Q: What is the starting design, and how does it sit on its target?

The target, flotillin from Oikopleura dioica: MGNIVVAGPNEVVVVSGGCVKKDSTYVVGGSAWKTWCVSQSHRMSLEVMTLLPSVTSCETLKGVPMNVRAVAQVRIKHEIEHLKKACEQFLGKKPHEIEEIIINTFAGHLRGICGGLEVEDLYRNRERFAQSVIEEAAPDAEKMGLEILSFTYKRPHRRKRVP

The starting minibinder, 87 residues long: DNELRLLRYVVPARSRADQRELARRFRRYRRRVLAAHPDGSVKMEVLPLRDAQGRRVVVVLAEARADDLRRIVREVNRIVREVRAAQ

Predicted starting complex, target first:
Amino acid sequence: MGNIVVAGPNEVVVVSGGCVKKDSTYVVGGSAWKTWCVSQSHRMSLEVMTLLPSVTSCETLKGVPMNVRAVAQVRIKHEIEHLKKACEQFLGKKPHEIEEIIINTFAGHLRGICGGLEVEDLYRNRERFAQSVIEEAAPDAEKMGLEILSFTYKRPHRRKRVP
Amino acid sequence: DNELRLLRYVVPARSRADQRELARRFRRYRRRVLAAHPDGSVKMEVLPLRDAQGRRVVVVLAEARADDLRRIVREVNRIVREVRAAQ
Repeated sequence: MGNIVVAGPNEVVVVSGGCVKKDSTYVVGGSAWKTWCVSQSHRMSLEVMTLLPSVTSCETLKGVPMNVRAVAQVRIKHEIEHLKKACEQFLGKKPHEIEEIIINTFAGHLRGICGGLEVEDLYRNRERFAQSVIEEAAPDAEKMGLEILSFTYKRPHRRKRVP
Repeated sequence: DNELRLLRYVVPARSRADQRELARRFRRYRRRVLAAHPDGSVKMEVLPLRDAQGRRVVVVLAEARADDLRRIVREVNRIVREVRAAQ
């Protein structure tokens, strides 16, 4: 029997017009109905994505190469206007393709901000650096229907130790 | 249940003309739904798009209580069947 799937608070229900054969029972309480539809190509998750953007050999203001890593937590914001933007941007993309787009966006901002700072700033002003990345990434996130829940800058690694 | 839920219903279109007709019918239905819920308890959008593979679709987005979403899905299914039967 075909079922209509209605998402819980952290899901978007995806129903393909070719998959539903008859009316289905709706299950309430944060659970989705199961569906007989085998097409899942347009499924899109509203769950938090934990991403690890990084850049290697990005140059600081004075030309010192550094490796920079971060942890970003993002999700599609749970409102219809953000879902609309996410659909326009990501419909039909696989989860890893979506994650790659987001990782590359943050990595670009990491590289750009790293280039405007000295090495000491990267080590001593981590919270300001993280906030700058969030501020620079926010317009791009908004265009994709995303909200940034957290961004944690990890301790940078020097490219090569110099005795 | 009184919690608001989110619905995304993706309808493959067979052609540009099919996409336009589906969108037209879904938008007409949207007007009726919004008129029946002036308090804003139902939000609904109709998006004719191409997916990442270039395939034409019409996406119906909604935010509403479970009973209203069930109603929307049933009517969208009925509209699809009618459009396809006329082709």

A: The binder's first strand pairs with the target's through backbone hydrogen bonds, from binder Arg8 and Val10 to target Val13, Val15 and Gly17. Its other strands cover the target helix bearing Ile80, Leu83, Lys84 and Cys87, and a loop reaches target Leu91. All structures and binding effects here are computed, and none has been tested experimentally.

Q: Claim: the Arg8Gln+Ala52Gly variant is a better binder than the starting design. Agree or disagree?

A: Agree, it is predicted to bind better, and both substitutions carry forward. Gln8 gives up arginine's packing on target Met44, keeps the hydrogen bond to the backbone of target His42, and adds backbone pairing with target Val15. Gly52 still bonds to target Leu91 but no longer rests on Gly92 and Lys93. Fuller strand pairing may help, though neither substitution can be credited alone.

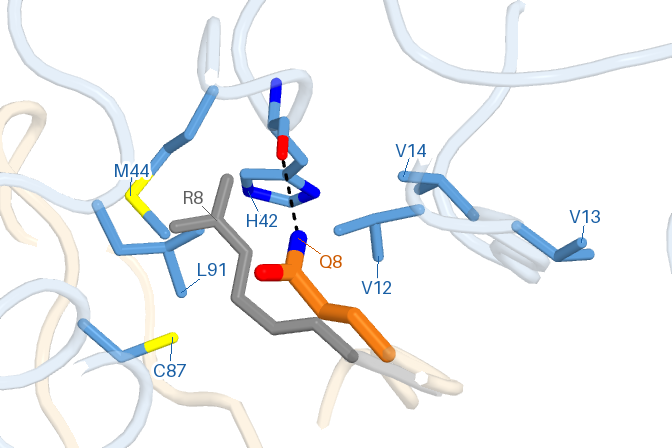
Arg8Gln near target Val13, His42 and Met44, with the old side chain gray, the new one orange and target residues blue. These views use one predicted model apiece and draw its polar contacts as dashes; the discussion ignores those that don't recur across predictions.

Q: Could you help me understand how Val59Asn affects recognition of the target?

A: Predicted recognition suffers badly. Both side chains, on the third strand, only graze target Cys87 and Leu91, and a hydrogen bond from binder Arg55 to target His42 disappears. The contacts explain little, but asparagine may support the sheet less well than valine.

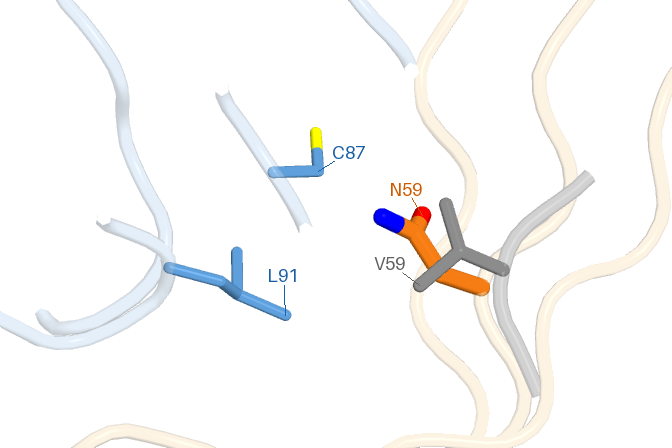
Val59Asn beside target Cys87 and Leu91.

Q: Is binding lost with Arg14Thr?

A: Yes, predicted binding declines sharply, and no reliable complex emerges. Binder Arg14 lies in a loop without any lasting target contact, so the contacts don't explain this.

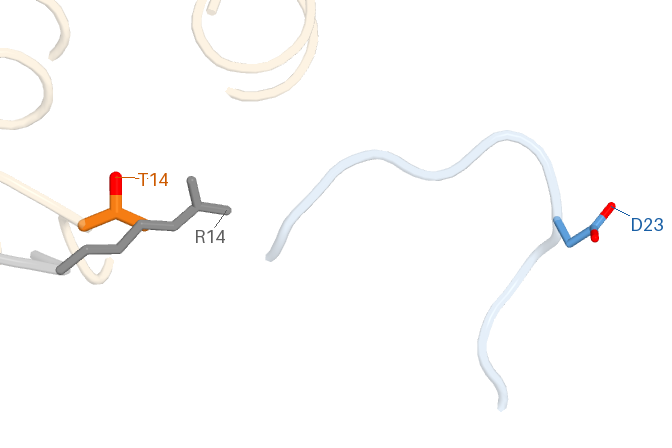
Arg14Thr laid out with target Asp23.

Q: Is it true that Gln8Trp would leave binding unaffected?

A: No, binding is expected to drop. Tryptophan packs widely, on target Val12, Val14, Met44, Leu83, Cys87 and Leu91, but loses glutamine's backbone pairing and its bond to target His42. The extra hydrophobic contact apparently cannot repay those hydrogen bonds.

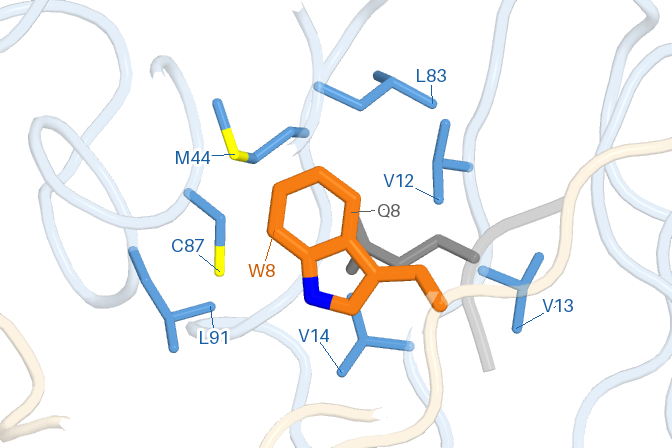
Gln8Trp among target Val12, Val14, Met44, Leu83, Cys87 and Leu91.

Q: Explain what Gln8Leu does to binding.

A: It severely impairs predicted binding, leaving no trustworthy pose. Leucine's side chain cannot donate a hydrogen bond as glutamine and arginine can. Together with tryptophan, this suggests a preference for a flexible polar side chain able to reach the backbone of target His42.

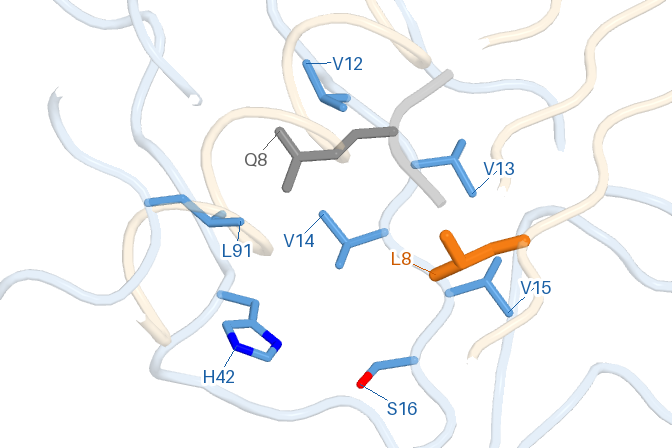
Gln8Leu, laid onto the earlier pose, near target Val13, Val15 and His42.

Q: Claim: Tyr9Trp+Asp51Met binds better than the best design so far. Agree or disagree?

A: Disagree; it is predicted to bind far worse, with no dependable placement. Binder Tyr9 lies on target Val15, while binder Asp51 hydrogen-bonds to target His42 and touches Leu91. Methionine probably forfeits that bond and tryptophan may crowd the paired strands, but their effects can't be separated.

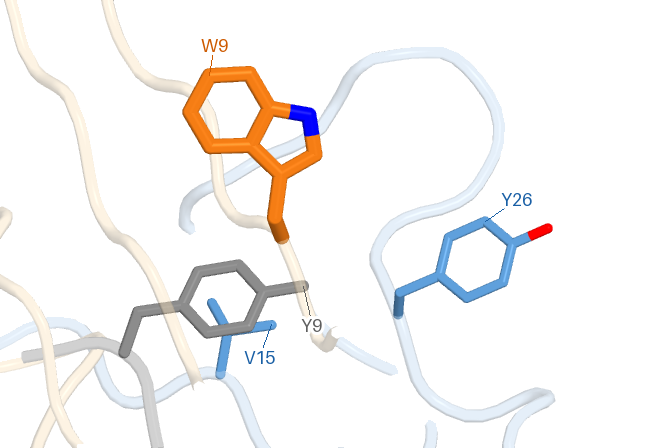
Tyr9Trp, laid onto the earlier pose, near target Val15 and Tyr26.

Q: How does Val10Pro+Val57Lys affect recognition?

A: Modelled recognition suffers greatly, and the binder's position becomes uncertain. Binder Val10 pairs with the backbone of target Val15, and proline lacks the amide hydrogen used in strand pairing. That is a plausible cause, though Lys57 also brings a charge to where valine brushes target His42 and Leu91.

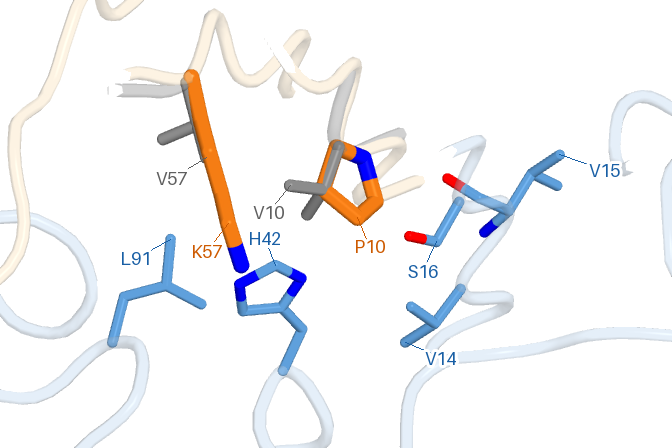
Val10Pro+Val57Lys, laid onto the earlier pose, near target Val15, His42 and Leu91.

Q: Is binding lost with Leu6Lys+Leu47Ile?

A: Yes, computed binding falls steeply. Binder Lys6 keeps leucine's contacts with target Val12 and His78 and adds Leu83. On the second strand, Ile47 keeps target Lys84 and adds Glu88. Burying lysine's charge in a largely hydrophobic site may be the cost, although Ile47 could contribute.

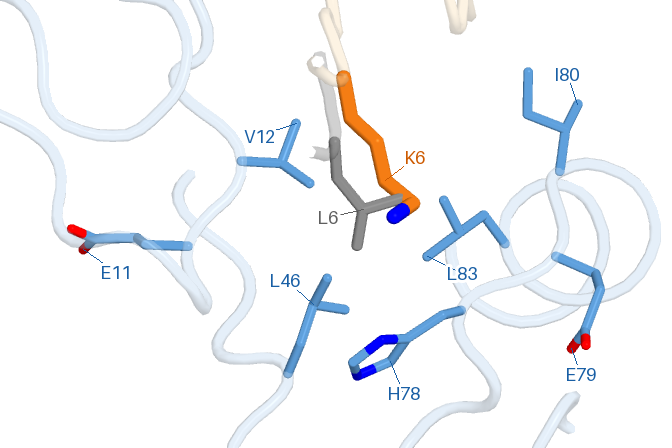
Leu6Lys near target Val12, His78 and Leu83.

Q: Is it true that Leu6Ile+Glu45Arg would leave binding unaffected?

A: No, predicted binding drops greatly, with no convincing pose. Binder Glu45 rests on target Ile80 near the like-charged Glu81, so arginine might seem suitable, but target Lys84 is also close. Isoleucine's branching may also fit poorly against target Val12 and His78. Either substitution could be responsible.

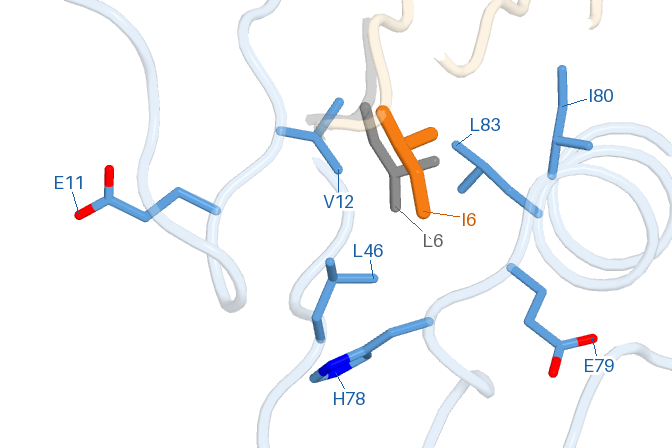
Leu6Ile, laid onto the earlier pose, near target Val12, His78 and Leu83.

Q: Explain what Met44Pro does to binding.

A: It strongly impairs predicted binding, and the complex is not reliably modelled. Binder Met44 hardly meets target Ile80, so proline more likely distorts the second strand, which carries interface residues on either side.

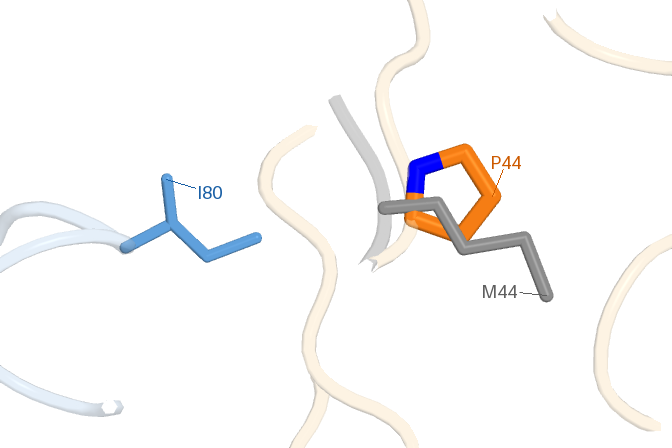
Met44Pro, laid onto the earlier pose, near target Ile80.

Q: Claim: Glu45Pro binds better than the best design so far. Agree or disagree?

A: Disagree; it is predicted to bind worse. Proline keeps the contact with target Ile80 and removes the negative charge near Glu81, while binder Tyr9 gains target Gly17. Its cost to the strand backbone probably outweighs that relief.

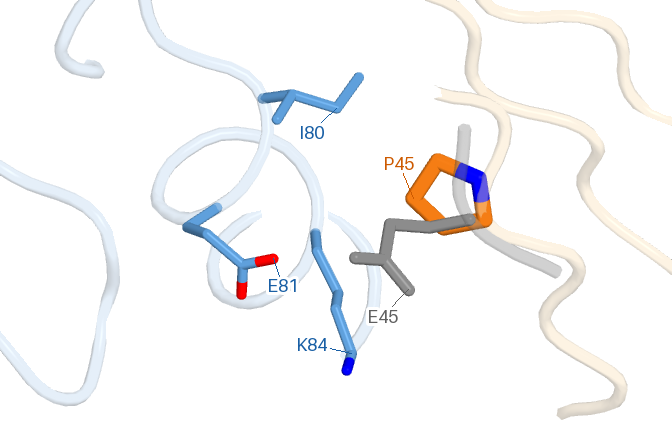
Glu45Pro beside target Ile80, Glu81 and Lys84.

Q: Help me understand what Val57Phe+Leu69Ile does to recognition.

A: Recognition suffers in the prediction. Binder Phe57 presses on target His42 and Leu91, which valine only skims, and Ile69 in the second helix just reaches target Val28. Meanwhile binder Gln8 loses its bond to target His42, and binder Asp51 and Gly52 lose their hold on target Leu91. The ring may displace these neighbours, though it isn't tested alone.

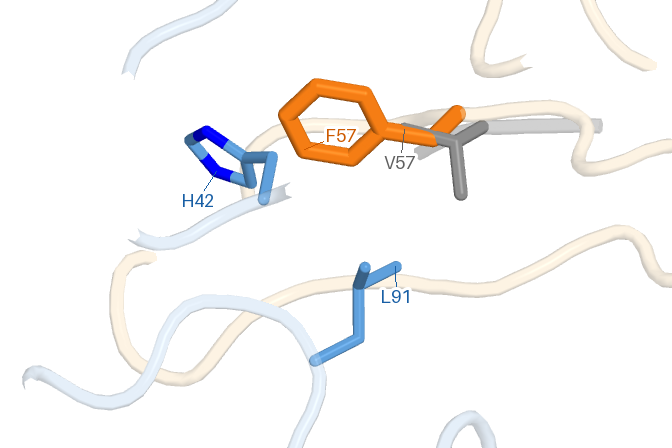
Val57Phe against target His42 and Leu91.

Q: Is binding lost with Glu45Ile?

A: No, predicted binding improves, and the substitution carries forward. Isoleucine removes the like charge near target Glu81 and packs on both Ile80 and Lys84. Binder Leu6 also gains target Leu83, though binder Leu61 loses Cys87. Since proline removes the charge too, the benefit likely depends on a hydrophobic side chain that also suits a strand.

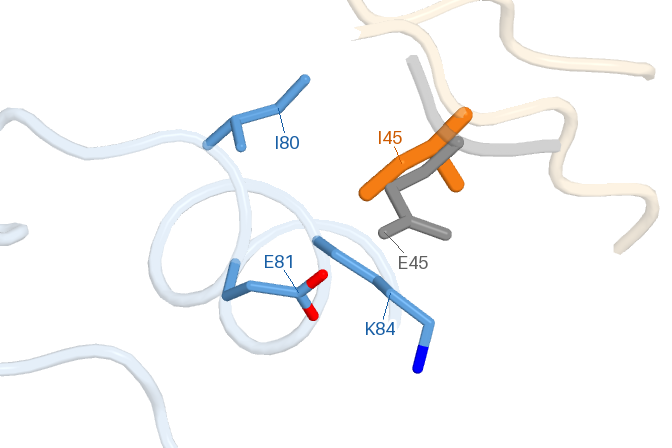
Glu45Ile beside target Ile80, Glu81 and Lys84.

Q: Is it true that Leu4Lys+Ala62Leu+Asn77Asp would leave binding unaffected?

A: No, binding is expected to rise, and all three carry forward. Binder Asn77, in the second helix, has no steady target contact, whereas Asp77 forms a salt bridge with target Lys22 and packs on Trp36. Binder position 4 stays free of lasting contact, and position 62 still only brushes target Ile80. Binder Leu6 gains backbone pairing with target Val13, while binder Gln8 loses some packing. The salt bridge is an attractive explanation, but no variant isolates it.

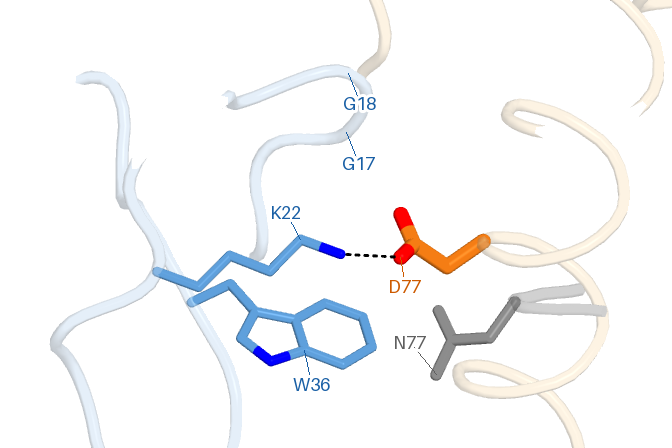
Asn77Asp near target Lys22 and Trp36.

Q: Explain what Gln8Leu+Val10Asp+Gly52Ser does to binding.

A: It greatly impairs predicted binding, although the strand pairing survives. Binder Leu8 touches target Val14 but loses the bond to His42. Binder Asp10 trades packing on target His42 for hydrogen bonds to it and Ser16, and Ser52 adds bonds to the target backbone from Leu91 to Lys93. The result fits the earlier Gln8Leu variant, though stripping water from the new polar groups may also be costly.

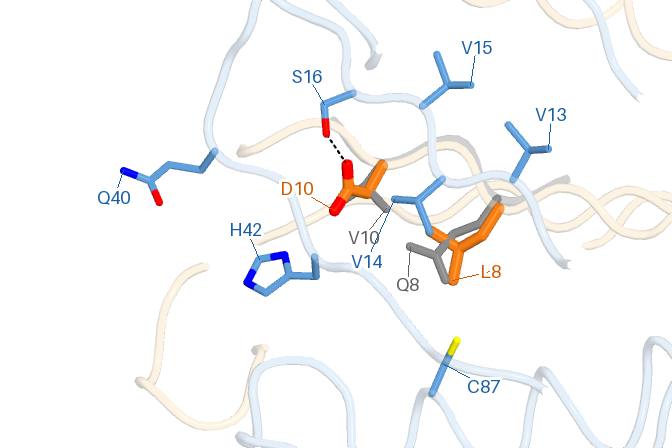
Gln8Leu+Val10Asp near target Val14, Ser16 and His42.

Q: Claim: Leu61Arg+Ala66Gly binds better than the best design so far. Agree or disagree?

A: Disagree; predicted binding is far worse, with no credible pose. Binder Leu61 nestles against target Ile80, Leu83, Lys84 and Cys87, and binder Ala66 touches target Val28. Arginine would put a positive charge in a hydrophobic patch beside a lysine, and glycine may loosen the binder's helix. Either could account for the loss.

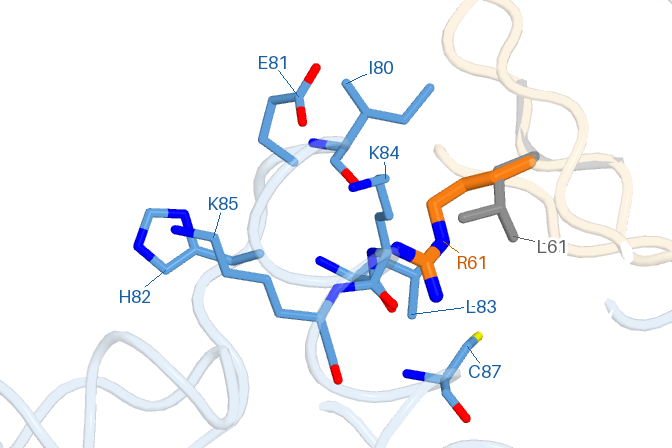
Leu61Arg, laid onto the earlier pose, near target Ile80, Leu83, Lys84 and Cys87.

Q: Which design is best overall?

A: The one carrying Leu4Lys+Arg8Gln+Glu45Ile+Ala52Gly+Ala62Leu+Asn77Asp. It is predicted to bind far better than the start, with a confidently modelled interface.

Its sequence: DNEKRLLQYVVPARSRADQRELARRFRRYRRRVLAAHPDGSVKMIVLPLRDGQGRRVVVVLLEARADDLRRIVREVDRIVREVRAAQ

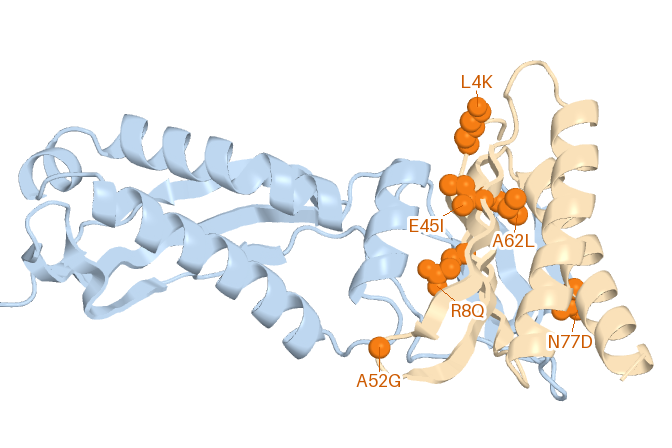
The whole final complex, with the target pale blue, the binder pale orange and side chains that differ from the start as orange spheres.

Q: What does this target want from a binder?

A: The predictions favor a first strand paired, through binder positions 6, 8 and 10, with target Val13, Val15 and Gly17. Glutamine suits position 8, where it can bond to the backbone of target His42, and binder Asp51 also bonds to that histidine. They favor hydrophobic side chains against the target's Ile80 to Cys87 helix: binder Leu6, Leu47, Leu61 and, most clearly, Ile45. Binder Gly52 by target Leu91 and binder Asp77 by target Lys22 belong to improved variants, though neither is tested alone.

The predictions disfavor proline in the strands and tryptophan or leucine at position 8. Less certainly, they disfavor positive charge at positions 6 and 61 and bulk at 57. Binder Arg14 and Val59 appear worth keeping despite little direct contact, and added contacts alone do not promise better predicted binding.